The target is an ArsC family protein: MRFLGLKSCDTCRKALAALHAQGITPQVIDVRADGLDADDIQAIVAAFGDSAVNRASTTWRGLSEDARAQDTAALLAAYPTLMKRPVIATDDGWTIGWKPDVQAKYLRA

The starting minibinder is: NNFANLSEGEKEAAIEEYQSLDRRMRRAIRAIRMFQERGEREIVRFVKEELREMQARFLELRKAGVPSEEDKRQGTEVLADTKEVLAQ

All structures and binding outcomes described here come from prediction, not from measurement.

The first mutant carries F35E in binder helix 1, where the phenylalanine rests against target A38, I41 and A77. Our calculations indicate that the substitution strongly disfavors complex formation. No reliable bound arrangement emerges, probably because a carboxylate gains nothing on this nonpolar patch to repay its loss of water. The starting design remains the reference.

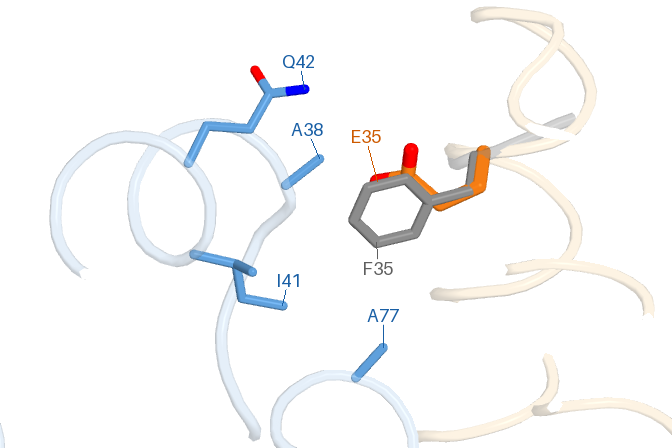
F35E on the earlier pose near target A38, I41, Q42 and A77, with the old side chain gray, the new one orange and target residues blue. Dashes in these pictures mark polar contacts in a single prediction; the text follows the consensus of the predictions, so the two can differ.

E42R replaces a helix 2 glutamate that has no persistent target contact. Relative to the reference, the mutant is predicted to bind far better. The arginine forms a salt bridge with target D71, while binder I43 and M54 gain contacts with target A73 and Y79, respectively. Reversing the charge near an acidic residue likely explains the gain, and this mutant becomes the reference.

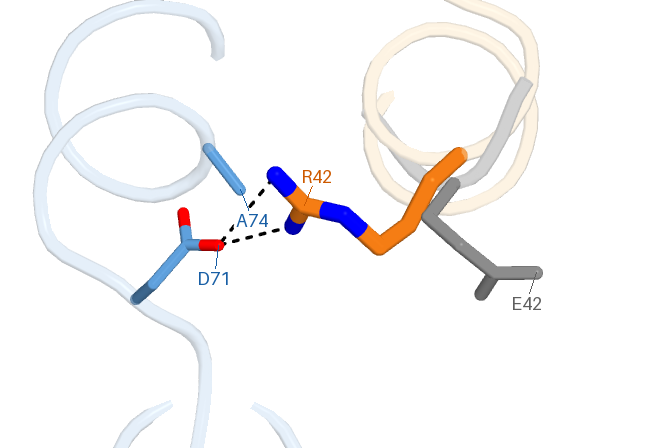
E42R with target D71 and A74.

F35L and R38E together alter the ring lying on target A38, I41 and A77 and an arginine that touches target A38, pairs with D39 and hydrogen-bonds to Q42. Modelled with the target, this mutant seems a much weaker binder, and cannot be placed with confidence. Leucine may cover the patch poorly and glutamate may repel D39, but the two effects are not separated.

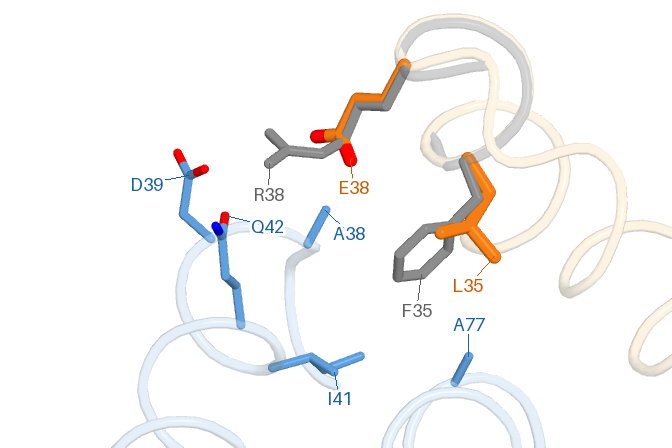
F35L and R38E on the earlier pose, with target A38, D39, I41, Q42 and A77.

M34K and E50L replace a helix 1 methionine touching target D37 and a helix 2 glutamate hydrogen-bonded to target Y79. The calculations indicate that the pair disfavors binding. Lysine only grazes target A38, leucine lies against A78 and Y79, and binder M54 leaves Y79. The cost may come from giving up a hydrogen bond while the new charge finds no partner.

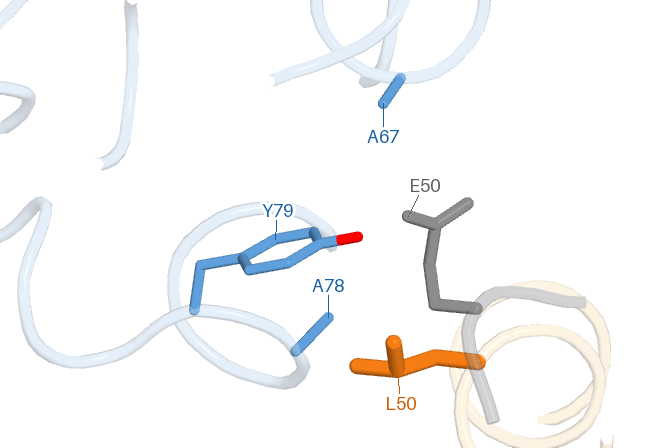
E50L with target A67, A78 and Y79.

R30K and E50P change a helix 1 arginine bonded to the backbone of target A33, and the glutamate bonded to target Y79. Against the reference, this mutant is expected to bind better. The binder shifts: K30 forms salt bridges with target D37 and D39, and P50 meets target A78. Binder S20 and R24 now engage target A33 and binder R23 pairs with target D34, although binder R27 leaves target R32 and P80. Better charge pairing plausibly drives the gain, though neither substitution is tested alone. Both enter the reference.

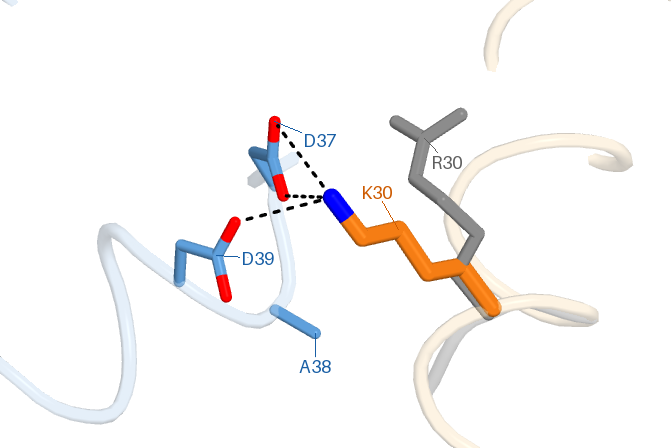
R30K with target D37, A38 and D39, the old binder overlaid on the new pose.

R23E and F35I affect a helix 1 arginine that engages target D34 and the A33 backbone, and the phenylalanine, now on target A73. In the model this mutant appears a far weaker binder, with no dependable docking position. Repulsion from D34 and loss of the broad aromatic face could each contribute.

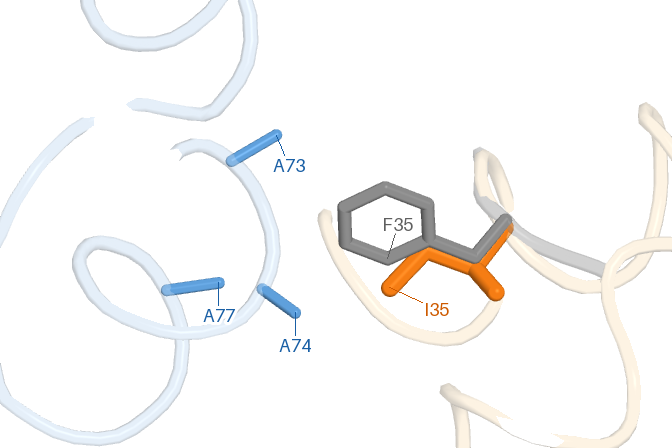
F35I on the earlier pose, with target A73, A74 and A77.

M34H and V47S replace the methionine, now against target A38 and Q42, and a helix 2 valine against target A77. Complex formation is computed to be strongly disfavored. Histidine keeps the methionine's partners and adds a hydrogen bond to Q42, but serine scarcely reaches A77 and A78, and binder R27 and K30 lose packing against target D37. The lost nonpolar contact may outweigh the new bond.

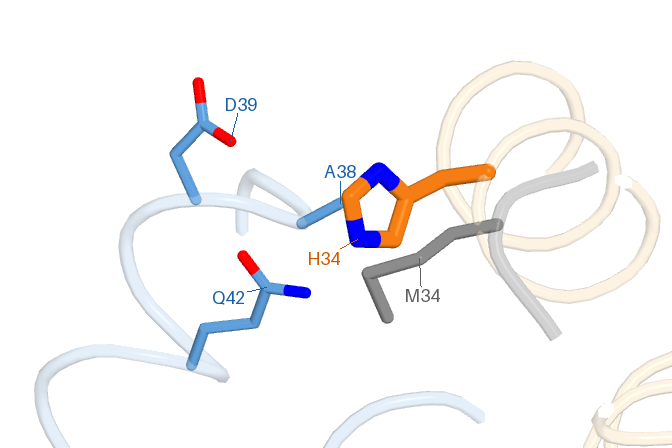
M34H with target A38, D39 and Q42.

K30R and M34A change the lysine paired with target D37 and D39 and the methionine on target A38 and Q42. Relative to the reference, predicted binding is far worse. Arginine bonds to the backbone of target D34 instead, and alanine hardly reaches A38. The binder shifts, and its S20, R23 and R24 lose their contacts with target A33 and D34. Either replaced residue may help hold the reference pose.

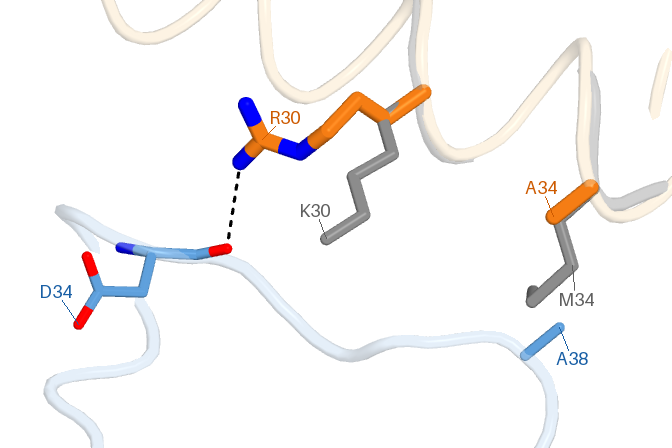
K30R and M34A with target D34 and A38, the old binder overlaid on the new pose.

R38Q replaces a helix 1 arginine that now only brushes target Q42. The modelled mutant seems about equal as a binder. Glutamine hydrogen-bonds to Q42, perhaps merely trading one bond to water for another to protein. The reference keeps R38.

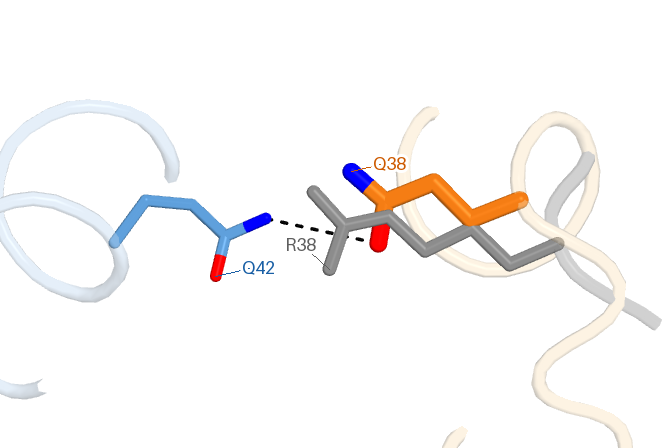
R38Q with target Q42.

R27V and K30E alter a helix 1 arginine lying along target G35, L36 and D37, and the lysine paired with target D37 and D39. Our calculations indicate that the combination greatly disfavors association. Valine still touches the same loop residues, but glutamate makes no lasting contact. Placing an acid beside two aspartates is the likelier cause, although valine may share in it.

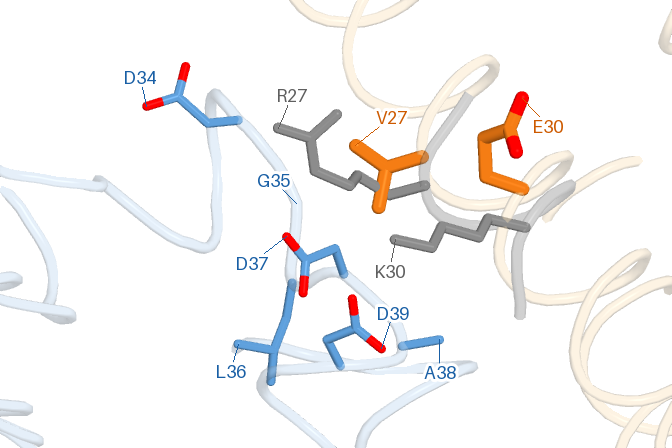
R27V and K30E with target D34 through D39.

M34Q alone replaces the methionine resting on target A38 and Q42. Compared with the reference, it is expected to bind far worse. Glutamine touches A38 and hydrogen-bonds to its backbone, but the pose moves, and binder S20, R23 and R24 give up contacts with target A33 and D34. A local bond seems to come at the expense of the wider fit.

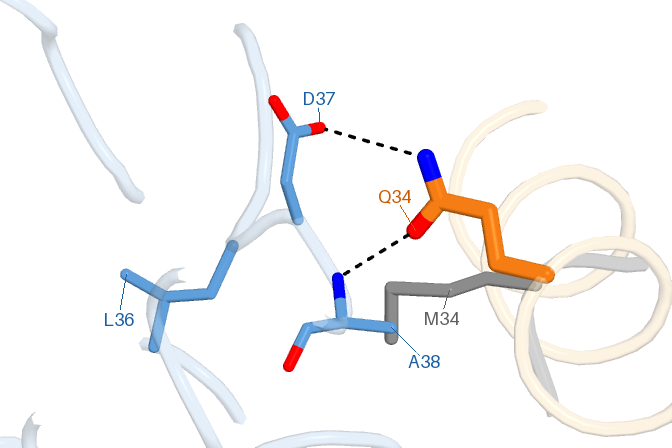
M34Q with target L36, D37 and A38, the old binder overlaid on the new pose.

F46V replaces a helix 2 ring that spans target A67, Q70, A74, L75, A78 and Y79. Modelled in complex, the mutant seems a weaker binder. Valine reaches only Q70 and A74, and is presumably too small for this largely nonpolar surface. A new hydrogen bond from binder R27 to the backbone of target G35 does not compensate.

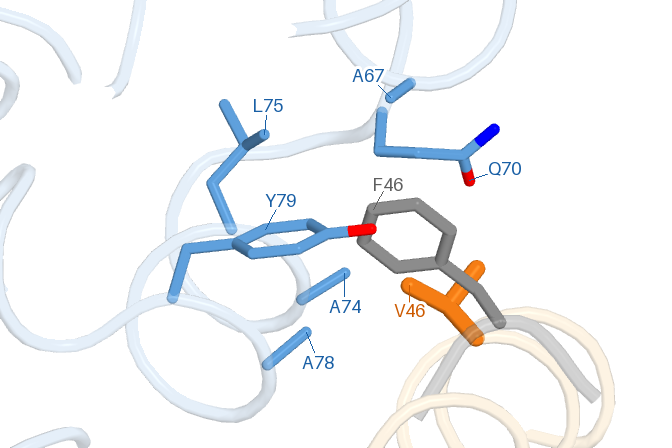
F46V with target A67, Q70, A74, L75, A78 and Y79.

R23F and F35M change the arginine engaging target A33 and D34 and the ring on target A73. The calculations weigh heavily against complex formation and yield no trustworthy pose. Phenylalanine cannot reproduce the salt bridge, and flexible methionine may be a poor substitute for a rigid ring.

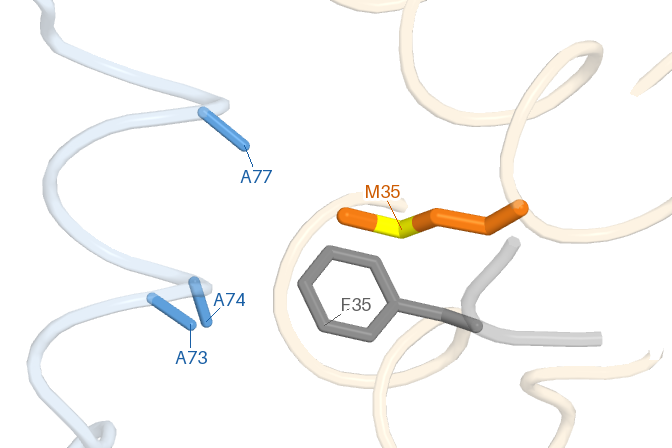
F35M with target A73, A74 and A77.

M34R and I43A replace the methionine on target A38 and Q42 and a helix 2 isoleucine on target A74. Relative to the reference, this mutant is predicted to bind better. Arginine keeps the A38 contact and adds a salt bridge to target D39, while alanine only skims Q70 and A74. Binder F35 extends onto target A74 and A77, although binder E40 comes near the like-charged target D71. The added charge pair and more room for the ring may both help, and both substitutions join the reference.

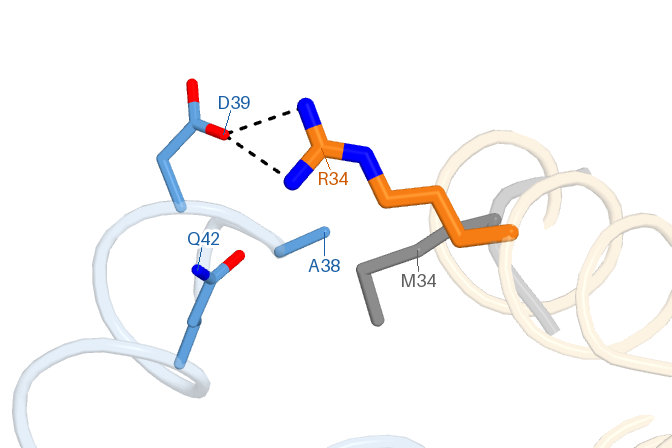
M34R with target A38, D39 and Q42.

F35H exchanges the ring that now covers target A73, A74 and A77. The modelled mutant appears a much weaker binder and has no well-defined placement. Histidine is aromatic but smaller and more polar, which suggests that aromaticity alone is insufficient here.

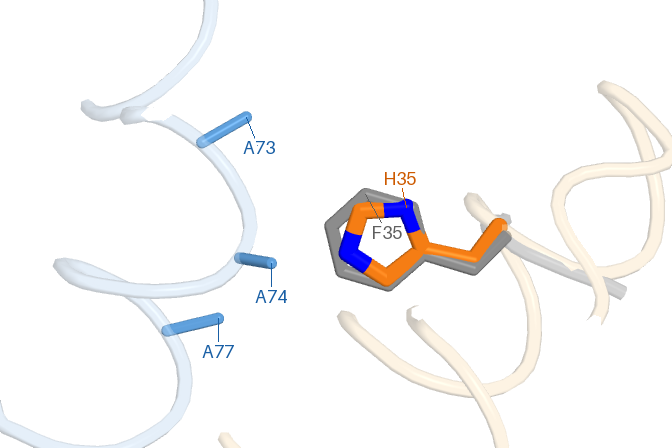
F35H on the earlier pose, with target A73, A74 and A77.

R23W and F35E replace the arginine paired with target D34 and the ring on target A73, A74 and A77. Our calculations indicate that they strongly disfavor the complex, and no convincing pose results. F35E was already damaging alone in the starting design, and losing the salt bridge probably adds to the cost.

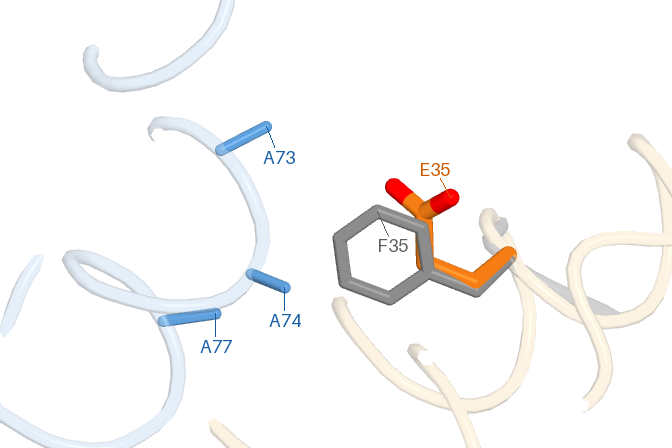
F35E on the earlier pose, with target A73, A74 and A77.

The best design overall carries R30K, M34R, E42R, I43A and E50P, and is predicted to bind far better than the start, in a confidently modelled complex. Its sequence is: NNFANLSEGEKEAAIEEYQSLDRRMRRAIKAIRRFQERGERRAVRFVKEPLREMQARFLELRKAGVPSEEDKRQGTEVLADTKEVLAQ

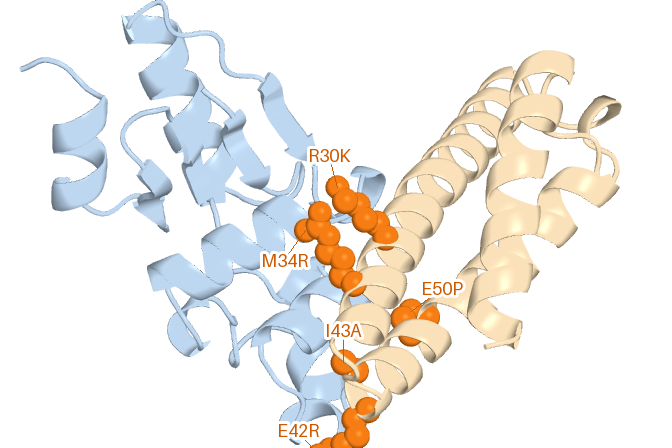
The final complex, with the target pale blue, the binder pale orange and side chains that differ from the start as orange spheres.

The predictions favor a binder that lays positive side chains along the target's acidic stretch: R23 against target D34, R27 against D37, K30 against D37 and D39, and R34 against D39. Binder S20 and R24 support this row at target A33. Placement seems to matter as well as charge, since lysine at binder position 34, in an earlier pose, finds no salt bridge. Arginine is also favored over glutamate at binder position 42, although its pairing with target D71 is not among the final contacts.

For the target's alanine-rich surface, the predictions favor phenylalanine at binder positions 35 and 46, with the smaller nonpolar V47 and P50 against target A77 and A78. Every mutant lacking F35 fares far worse, though only glutamate and histidine are tested alone. The models argue against acids facing the target's aspartates, polar or undersized replacements for the two rings, and hydrogen bonds gained at the cost of the surrounding fit.